The target is the FAD-binding FR-type domain of Fusarium oxysporum nitrate reductase [NADPH]: KTWSKAILDKKTSISPDTKIFSFKLNHEAQKIGLPTGQHLMMRLRDPATREAIIRSYTPYSDGSDCGRLDILIKIYYDTPQRKGGVMTQALDALPIGHWVDFKGPTGKFVYH

The starting antibody Fv, with heavy (H:) and light (L:) chains each numbered sequentially: VH: EVQLVESGGGLVQPGGSLRLSCAASGLTIDKYIMRWVRQAPGKGLEWVSLIFKKNITNYADSVKGRFIISRHNSKNILYLQMNSLRAEDTAVYFCARFRVTRGLDVWGQGTAVTVSA VL: DIQLTQSPSFLSASVGDRVTITCRASQGIYNDLAWYQQKPGRAPKLLIYAASKLQSGVPSRFSGSGSGTVFTLTISSLQPEDFATYYCQQDLNPPFTFGQGTKLEIK

Here is the predicted structure of the unmutated complex.
């Protein structure tokens, strides 16, 4: 199992706290063919602490996702009373064109 | 063939209610972000609402609290319940399928709603 | 809210003309802009997505360009069937606003 890179291409807002994050896959990652319903792991560096953040997500697919990885994420914001989600706020702060690491639950690439 | 067909429009008095339906064929509405868009007579297009999965909805401020989007997955029908209707809600209402990074690639023909005393 | 302003609001042109319609966003929207064509009494039809990508089944005389805040739709050789109103729409943030429309009439 190895980490592959994906480039954040778009953030599509759905509701005040829910977005779809779309990532461009490189050629090797596109061969994975990740089916809807399977978990993948995502890794990025916390912009505040610079430590790695690793969390599991399930891809979304609408049939237009060739070469693209779409992740539906509810963002848990900090409030005056409570700290929010570390990963989801880091993703929301990540600029378009920046990358994250990902790998599947098995870490396999499917070649045909 | 992919098709969306709206129905349930009509004439209603201010303060009244209507429920619009959007029947889908050739696509399964619970797989997509579905939207309602309206067009007042002689005016441009205005986004009204969306639904994605059962629990994710959003509304334009002008209809928030009065309109409820929902769907029936086994019937493959999208609904818009419109309550406390106002003259400003007079429009043709379209349902449409949104695809991420692609926009609204399938539209119904629209159903007309007139809110008048 | 992201405002989209189209120019011109009204355009009259002859068959064969090259026509350009501009959409300006009040803030940057990357390439998250689509163009729609609407003929009288009909539903809108998607022409261009992601600012510049041609939707399947749309004639190649239609093209889109731009990024950030300024976008254009171009019809390279106007045909009689292109009489319609054209709308841009952003899908970056709700409310998912449309431009006010550009009505194109054929002389």
């Amino acid at each position: 199992k190895t980490w592959s890179k994906a480039i954040l291409d778009k953030k599509t807002s759905i509701s005040p706290d829910t977005k779809i994050f779309s990532f461009k896959l490189n050629h090797e990652a596109q061969k994975i063919g990740l089916p809807t319903g399977q978990h993948l792991m995502m890794r990025l560096r916390d912009p505040a602490t610079r430590e790695a953040i690793i969390r599991s997500y399930t891809p979304y697919s609408d049939g237009s996702d060739c070469g693209r990885l779409d992740i539906l994420i509810k963002i848990y914001y900090d409030t005056p009373q409570r700290k929010g989600g570390v990963m989801t706020q880091a993703l929301d702060a990540l600029p378009i064109g920046h990358w994250v690491d990902f790998k599947g639950p098995t870490g396999k690439f499917v070649y045909h | 063939e992919v098709q969306l067909v709206e129905s349930g429009g009509g004439l209603v008095q201010p303060g009244g209610s209507l429920r619009l339906s959007c029947a889908a064929s050739g696509l399964t509405i619970d797989k997509y972000i579905m939207r309602w868009v309206r067009q007042a007579p002689g005016k441009g297009l205005e986004w009204v609402s969306l639904i994605f999965k059962k629990n994710i909805t959003n509304y334009a401020d002008s209809v928030k609290g009065r309109f409820i989007i929902s769907r029936h997955n086994s019937k493959n029908i999208l609904y818009l319940q419109m309550n406390s209707l106002r003259a400003e809600d007079t429009a043709v209402y379209f349902c449409a399928r949104f695809r991420v990074t692609r926009g609204l690639d399938v539209w119904g023909q629209g159903t007309a709603v007139t809110v008048s005393a | 809210d992201i405002q989209l302003t189209q120019s011109p609001s009204f355009l009259s042109a002859s068959v064969g003309d090259r026509v350009t319609i501009t959409c300006r966003a009040s803030q940057g929207i990357y390439n998250d802009l689509a163009w729609y064509q609407q003929k009288p009494g009909r539903a809108p039809k998607l022409l261009i997505y992601a600012a510049s990508k041609l939707q399947s089944g749309v004639p190649s005389r239609f093209s889109g360009s731009g990024s950030g805040t300024v976008f254009t739709l171009t019809i390279s050789s106007l045909q009689p069937e292109d009489f319609a109103t054209y709308y841009c729409q952003q899908d970056l943030n709700p409310p998912f606003t449309f431009g006010q429309g550009t009505k194109l009439e054929i002389k």

All structures and mutation effects here are computed predictions, not measurements.

Design 1 combines H:p.Tyr32Trp, H:p.Arg102Met, L:p.Leu92Phe and L:p.Asn93Gly. The original heavy-chain residues rest against target Asp62 and Ser64, respectively, and both light-chain residues hydrogen-bond to target Ser13. Predicted binding is weaker than for the starting Fv, which is kept. No reliable bound arrangement emerges, so contacts cannot show which mutation is responsible.

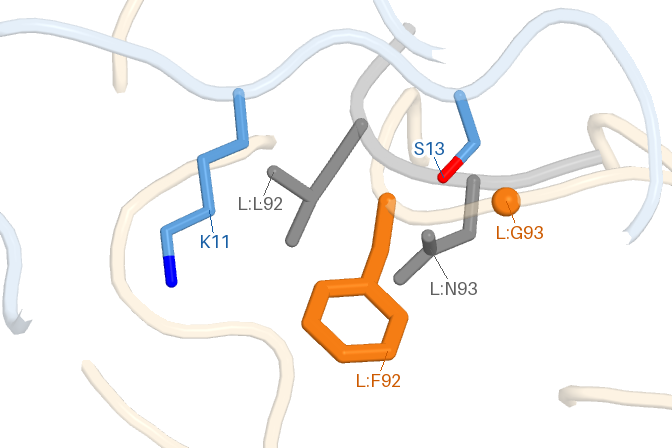
L:p.Leu92Phe and L:p.Asn93Gly near target Lys11 and Ser13, with old side chains gray, new ones orange and target residues blue. These views use one predicted model apiece and draw its polar contacts as dashes; the text goes by what most predictions agree on, which may be fewer bonds.

Design 2 makes one mutation in CDR-L3, L:p.Pro94Phe, where the proline lies against target Ser13. This is predicted to boost binding, and it becomes the best design so far. L:Phe94 forms a backbone hydrogen bond with target Ser13 and covers the adjoining Ile14, Ser15 and Pro16. Proline has no backbone NH to donate, so the gain plausibly combines a new donor with a larger nonpolar surface, outweighing hydrogen bonds lost at H:Thr101 and L:Asn93.

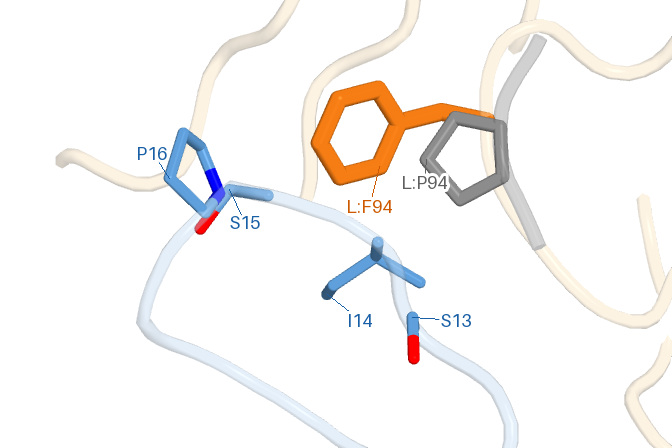
L:p.Pro94Phe beside target Ser13, Ile14, Ser15 and Pro16.

Design 3 tries H:p.Ile56Val, H:p.Phe98Tyr and L:p.Phe94Ile. H:Ile56 touches target Ile14 and Leu72, H:Phe98 has no stable contact, and L:Phe94 spans target Ser13 to Pro16. Predicted binding is much weaker than for the best design so far. The complex is too uncertain to interpret, though removing the ring of L:Phe94 is a reasonable suspect.

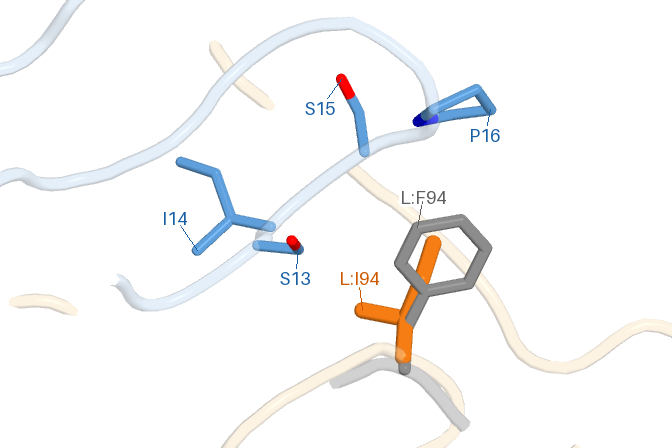
L:p.Phe94Ile with target Ser13 through Pro16.

Design 4 pairs the reversion L:p.Phe94Pro with H:p.Ile29Val, at a position without lasting target contact, and H:p.Lys53Val, where lysine leans on target Leu72. The set is predicted to diminish binding sharply. H:Val53 meets target Tyr60 instead, while L:Pro94 touches only target Ser13 and loses the backbone bond. Undoing the earlier gain probably explains part of the drop.

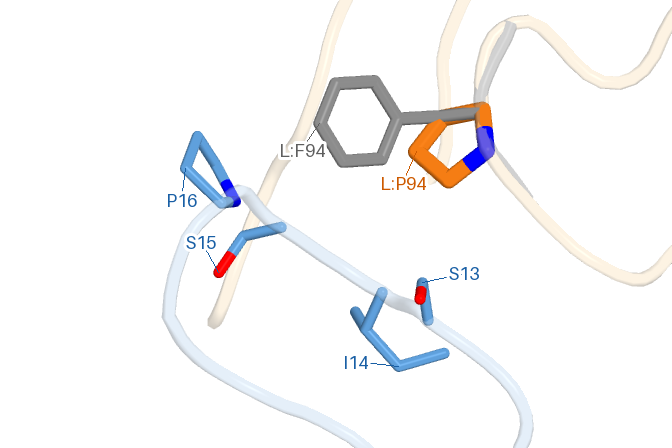
L:p.Phe94Pro alongside target Ser13 through Pro16.

Design 5 carries H:p.Ile33Leu, H:p.Ile56Arg and L:p.Phe94Leu. H:Ile33 contacts target Ile20, H:Ile56 sits on target Ile14 and Leu72, and L:Phe94 follows target Ser13 to Pro16. Predicted binding is far weaker. There is no dependable structure to inspect, but a charge on a nonpolar patch and the loss of the ring could both be costly.

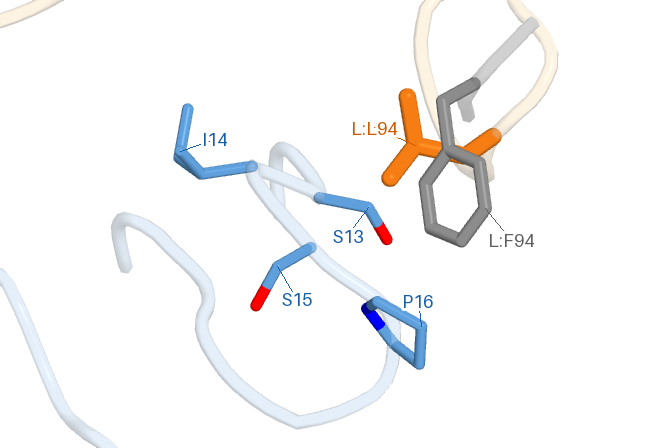
L:p.Phe94Leu next to target Ser13 through Pro16.

Design 6 brings together H:p.Ile56Val, H:p.Thr57Ile, H:p.Val100Ile and L:p.Phe94Ile. H:Ile56 and L:Phe94 start with the contacts just described, and H:Thr57 grazes target Ser15. In CDR-H3, H:Val100 rests on target Ile20 and bonds through its backbone to target Lys10 and Asp62. The combination is predicted to diminish binding. H:Ile100 adds contact with target Tyr60 and Asp70 but drops the Lys10 bond. L:Ile94 keeps its backbone bond yet no longer reaches target Pro16. Either loss might contribute.

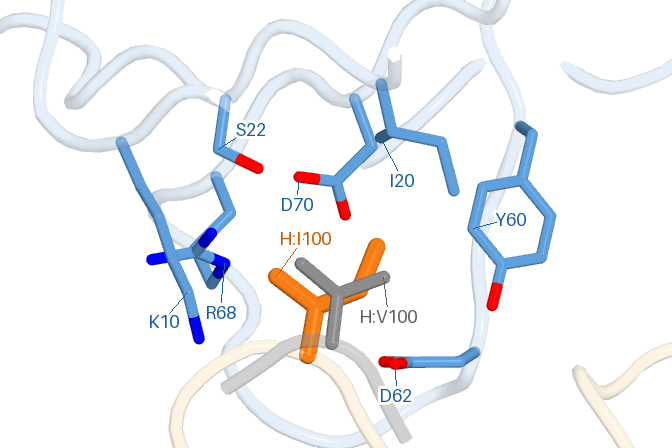
H:p.Val100Ile among target Lys10, Ile20, Tyr60, Asp62 and Asp70.

Design 7 is L:p.Phe94Ile alone, replacing the ring that covers target Ile14, Ser15 and Pro16. Predicted binding is much weaker, so design 2 stays in place. Although the new contacts cannot be trusted, the result suggests that a backbone NH is not enough and that phenylalanine's shape matters. The same mutation accompanies a smaller loss in design 6, so context seems to count too.

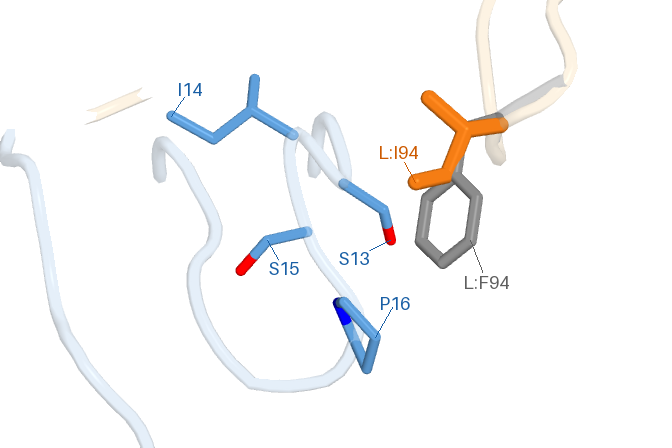
L:p.Phe94Ile by target Ser13, Ile14, Ser15 and Pro16.

Design 8 introduces H:p.Phe52Gln, L:p.Tyr30Leu and L:p.Asp32Gln. H:Phe52 nestles against target Ile20, Tyr60 and Leu72, L:Tyr30 touches target Ile96, and L:Asp32 forms a salt bridge with target Lys10. Together the mutations are predicted to diminish binding greatly, and the Fv has no clear placement. Polar glutamine may suit the hydrophobic surroundings of H:Phe52 poorly, but that change is not tested alone.

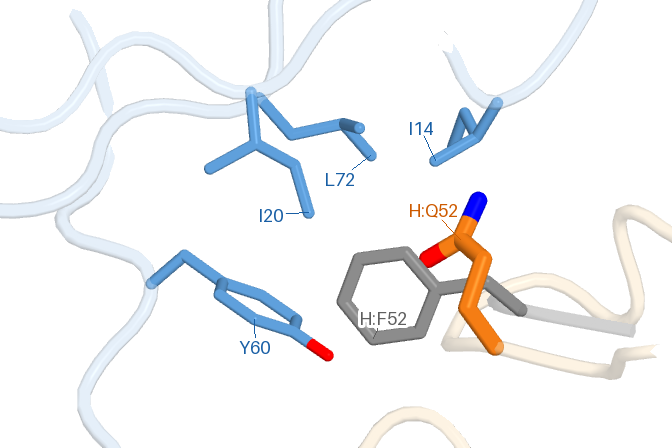
H:p.Phe52Gln with target Ile14, Ile20, Tyr60 and Leu72.

Design 9 makes L:p.Phe96Ile, at a CDR-L3 residue that contacts target Ile14. Predicted binding is essentially unchanged, and the mutation is not kept. L:Ile96 only brushes target Ser13, but among other shifts L:Asp91 gains a salt bridge to target Lys10 and H:Phe98 meets target Thr12. Gains and losses may cancel.

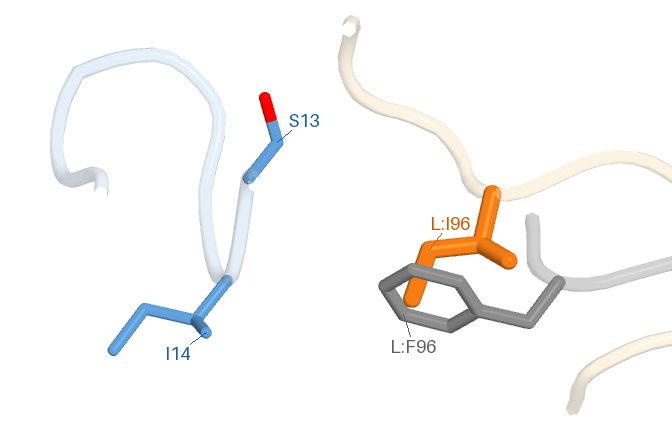
L:p.Phe96Ile near target Ser13 and Ile14.

Design 10 combines H:p.Lys53Ile, H:p.Asn58Thr, L:p.Tyr30Arg and L:p.Leu92Lys. H:Lys53 and L:Tyr30 touch target Leu72 and Ile96, respectively. H:Asn58 bonds to the backbone of target Ile14 and touches Ser15, while L:Leu92 pairs backbones with target Ser13. Predicted binding is stronger, making this the best design so far. H:Ile53 and L:Lys92 preserve the old contacts. H:Thr58 keeps its hydrogen bond and now leans on target Ile14, and L:Arg30 adds a bond to the backbone of target Asp9. That bond and a more hydrophobic partner for target Leu72 could both help, though the credit belongs to the set.

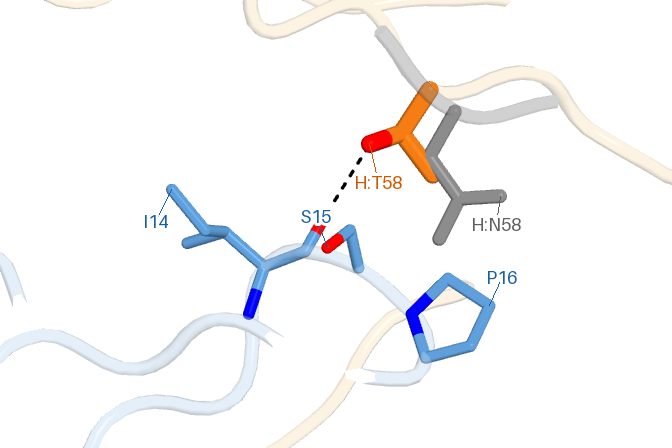
H:p.Asn58Thr beside target Ile14, Ser15 and Pro16.

Design 11 applies H:p.Val100Leu, L:p.Asp91Ser and L:p.Phe94Met. H:Val100 contacts target Ile20 and Asp62, L:Asp91 skims target Lys10 and Thr12, and L:Phe94 still spans target Ser13 to Pro16. This is predicted to diminish binding substantially. H:Leu100 gains contacts and L:Ser91 stays marginal, but L:Met94 misses target Ser15 and Pro16, and H:Phe52 leaves target Tyr60 and Leu72. Poorer coverage of these two surfaces is a plausible cause.

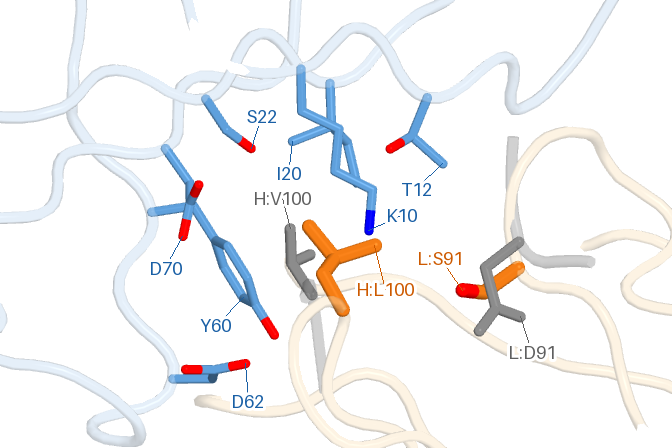
H:p.Val100Leu and L:p.Asp91Ser with target Lys10, Thr12, Ile20 and Asp62.

Design 12 tries H:p.Lys31Val, H:p.Thr58Trp and H:p.Thr101Gln. H:Lys31 lightly contacts target Tyr60 and Ser61, H:Thr58 bonds to target Ile14, and H:Thr101 bonds to target Asp65 and Arg68. Predicted binding comes out far weaker, with no credible complex. Larger side chains may disrupt the threonines' hydrogen bonds, but that remains a guess.

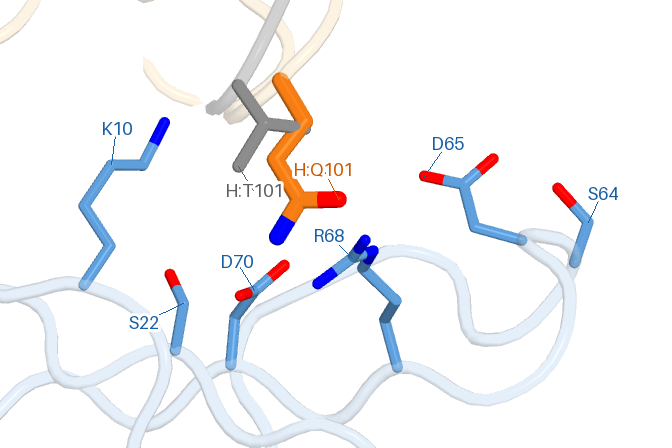
H:p.Thr101Gln amid target Lys10, Ser64, Asp65 and Arg68.

Design 13 changes only L:p.Lys92Tyr, where the lysine's backbone bonds to that of target Ser13. The mutation is predicted to diminish binding markedly. L:Tyr92 loses the bond and makes only glancing contact with target Lys11 to Ser13. Leucine and lysine both support the pairing, so an aromatic ring may push the loop out of register. That would also fit L:Phe92 in design 1.

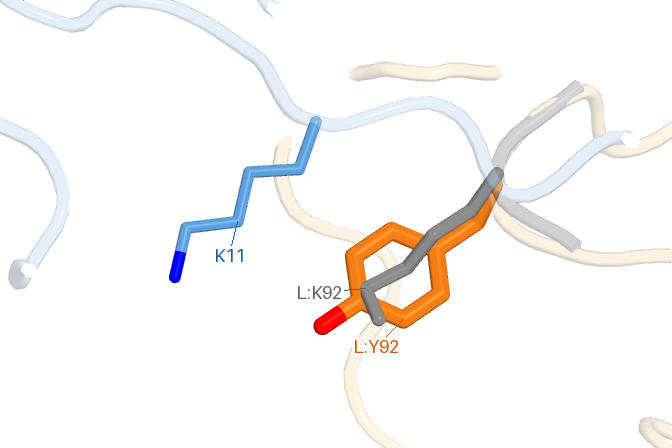
L:p.Lys92Tyr near target Lys11.

Design 14 combines H:p.Ile56Val, H:p.Thr57Ile and L:p.Asp32Gln. At this point H:Ile56 touches target Ile14, Thr18 and Leu72, H:Thr57 has no persistent partner, and L:Asp32 is salt-bridged to target Lys10. The trio is predicted to boost binding and replaces design 10 as the best design so far. H:Val56 retains only target Ile14, and H:Ile57 makes no stable contact. L:Gln32 still lies against target Lys10 and hydrogen-bonds to target Thr12 and the Lys11 backbone, which may more than repay the lost salt bridge. All three mutations appear in earlier losing designs, where their companions may have masked a benefit.

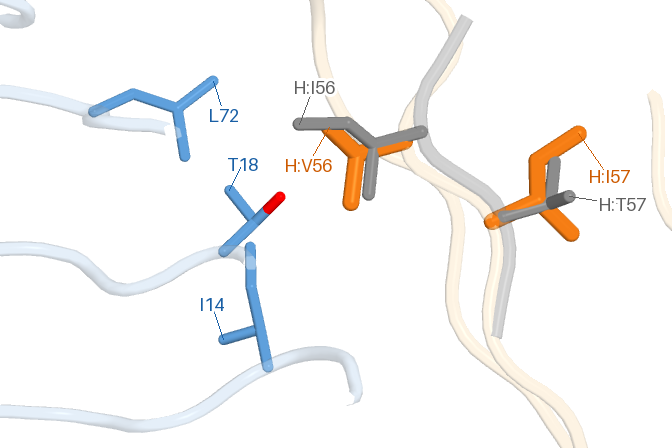
H:p.Ile56Val and H:p.Thr57Ile with target Ile14, Thr18 and Leu72.

Design 15 makes L:p.Asp91Glu, at a residue just within reach of target Thr12. Predicted binding stays about level, and aspartate is retained. Glutamate makes the same faint contact, so its extra length apparently finds nothing to engage.

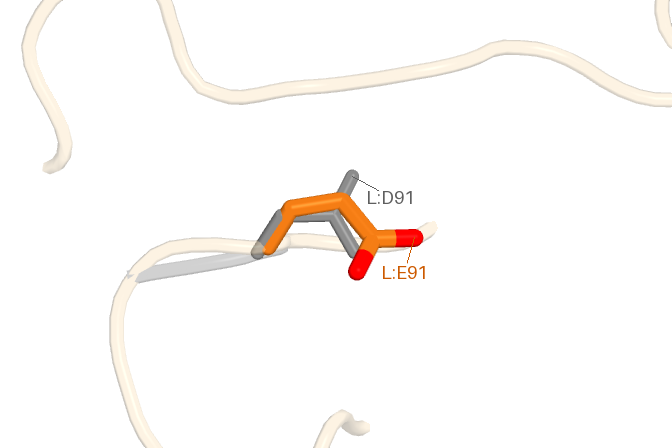
L:p.Asp91Glu, with no target residue close enough to draw.

Design 16 carries H:p.Phe52Val, H:p.Val56Phe, H:p.Thr101Met and L:p.Asp91Thr. H:Phe52 sits on target Tyr60 and Leu72, and H:Val56 on target Ile14. H:Thr101 bonds to target Asp65 and touches Arg68, while L:Asp91 grazes target Thr12. Predicted binding is weaker. H:Val52 and H:Phe56 each reach more target residues, but H:Met101 lacks the bond to target Asp65 and H:Thr58 loses its bond to target Ile14. The added packing seemingly fails to make up for those polar contacts.

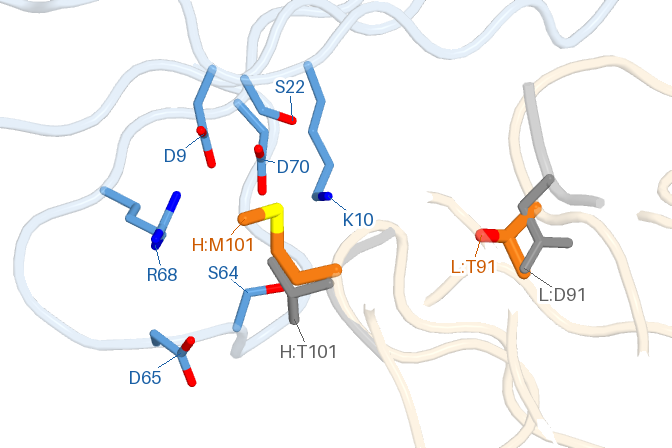
H:p.Thr101Met and L:p.Asp91Thr with target Lys10, Asp65 and Arg68.

Design 14 is the overall best, with predicted binding far stronger than at the start. It carries H:p.Lys53Ile, H:p.Ile56Val, H:p.Thr57Ile, H:p.Asn58Thr, L:p.Tyr30Arg, L:p.Asp32Gln, L:p.Leu92Lys and L:p.Pro94Phe.

Its sequence: VH: EVQLVESGGGLVQPGGSLRLSCAASGLTIDKYIMRWVRQAPGKGLEWVSLIFIKNVITYADSVKGRFIISRHNSKNILYLQMNSLRAEDTAVYFCARFRVTRGLDVWGQGTAVTVSA VL: DIQLTQSPSFLSASVGDRVTITCRASQGIRNQLAWYQQKPGRAPKLLIYAASKLQSGVPSRFSGSGSGTVFTLTISSLQPEDFATYYCQQDKNFPFTFGQGTKLEIK

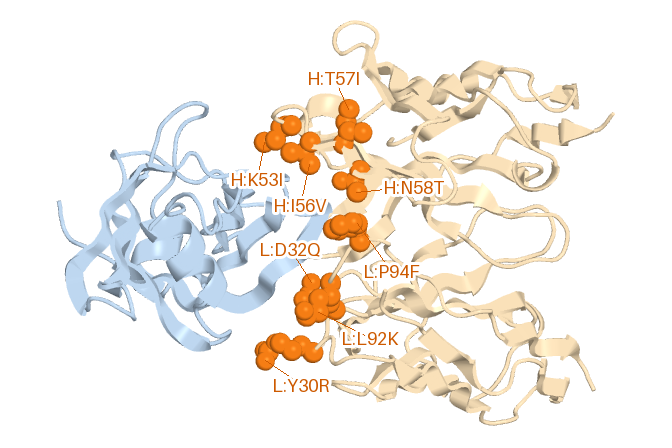
The whole final complex, with the target pale blue, the binder pale orange and side chains that differ from the start as orange spheres.

For this target, the predictions favor a binder that hydrogen-bonds along the target's Lys10 to Ile14 backbone and covers the nonpolar surface beside it. The clearest preferences are L:Phe94, which bonds to target Ser13 and reaches Pro16, and a nonaromatic residue such as L:Lys92 that preserves the neighboring backbone pairing.

With less certainty, since the evidence comes from grouped mutations, they favor hydrophobic H:Phe52, H:Ile53 and H:Val56 over target Ile14, Tyr60 and Leu72, and compact H:Val100 on target Ile20. Neutral hydrogen-bonding side chains complete the interface: L:Gln32 at target Lys11 and Thr12, H:Thr58 at target Ile14, and H:Thr101 at target Asp65.

The predictions argue against replacing L:Phe94 with proline or an aliphatic residue, or L:Lys92 with an aromatic one. More tentatively, they disfavor polar or charged replacements for H:Phe52 and H:Val56, and extra bulk that costs an existing hydrogen bond.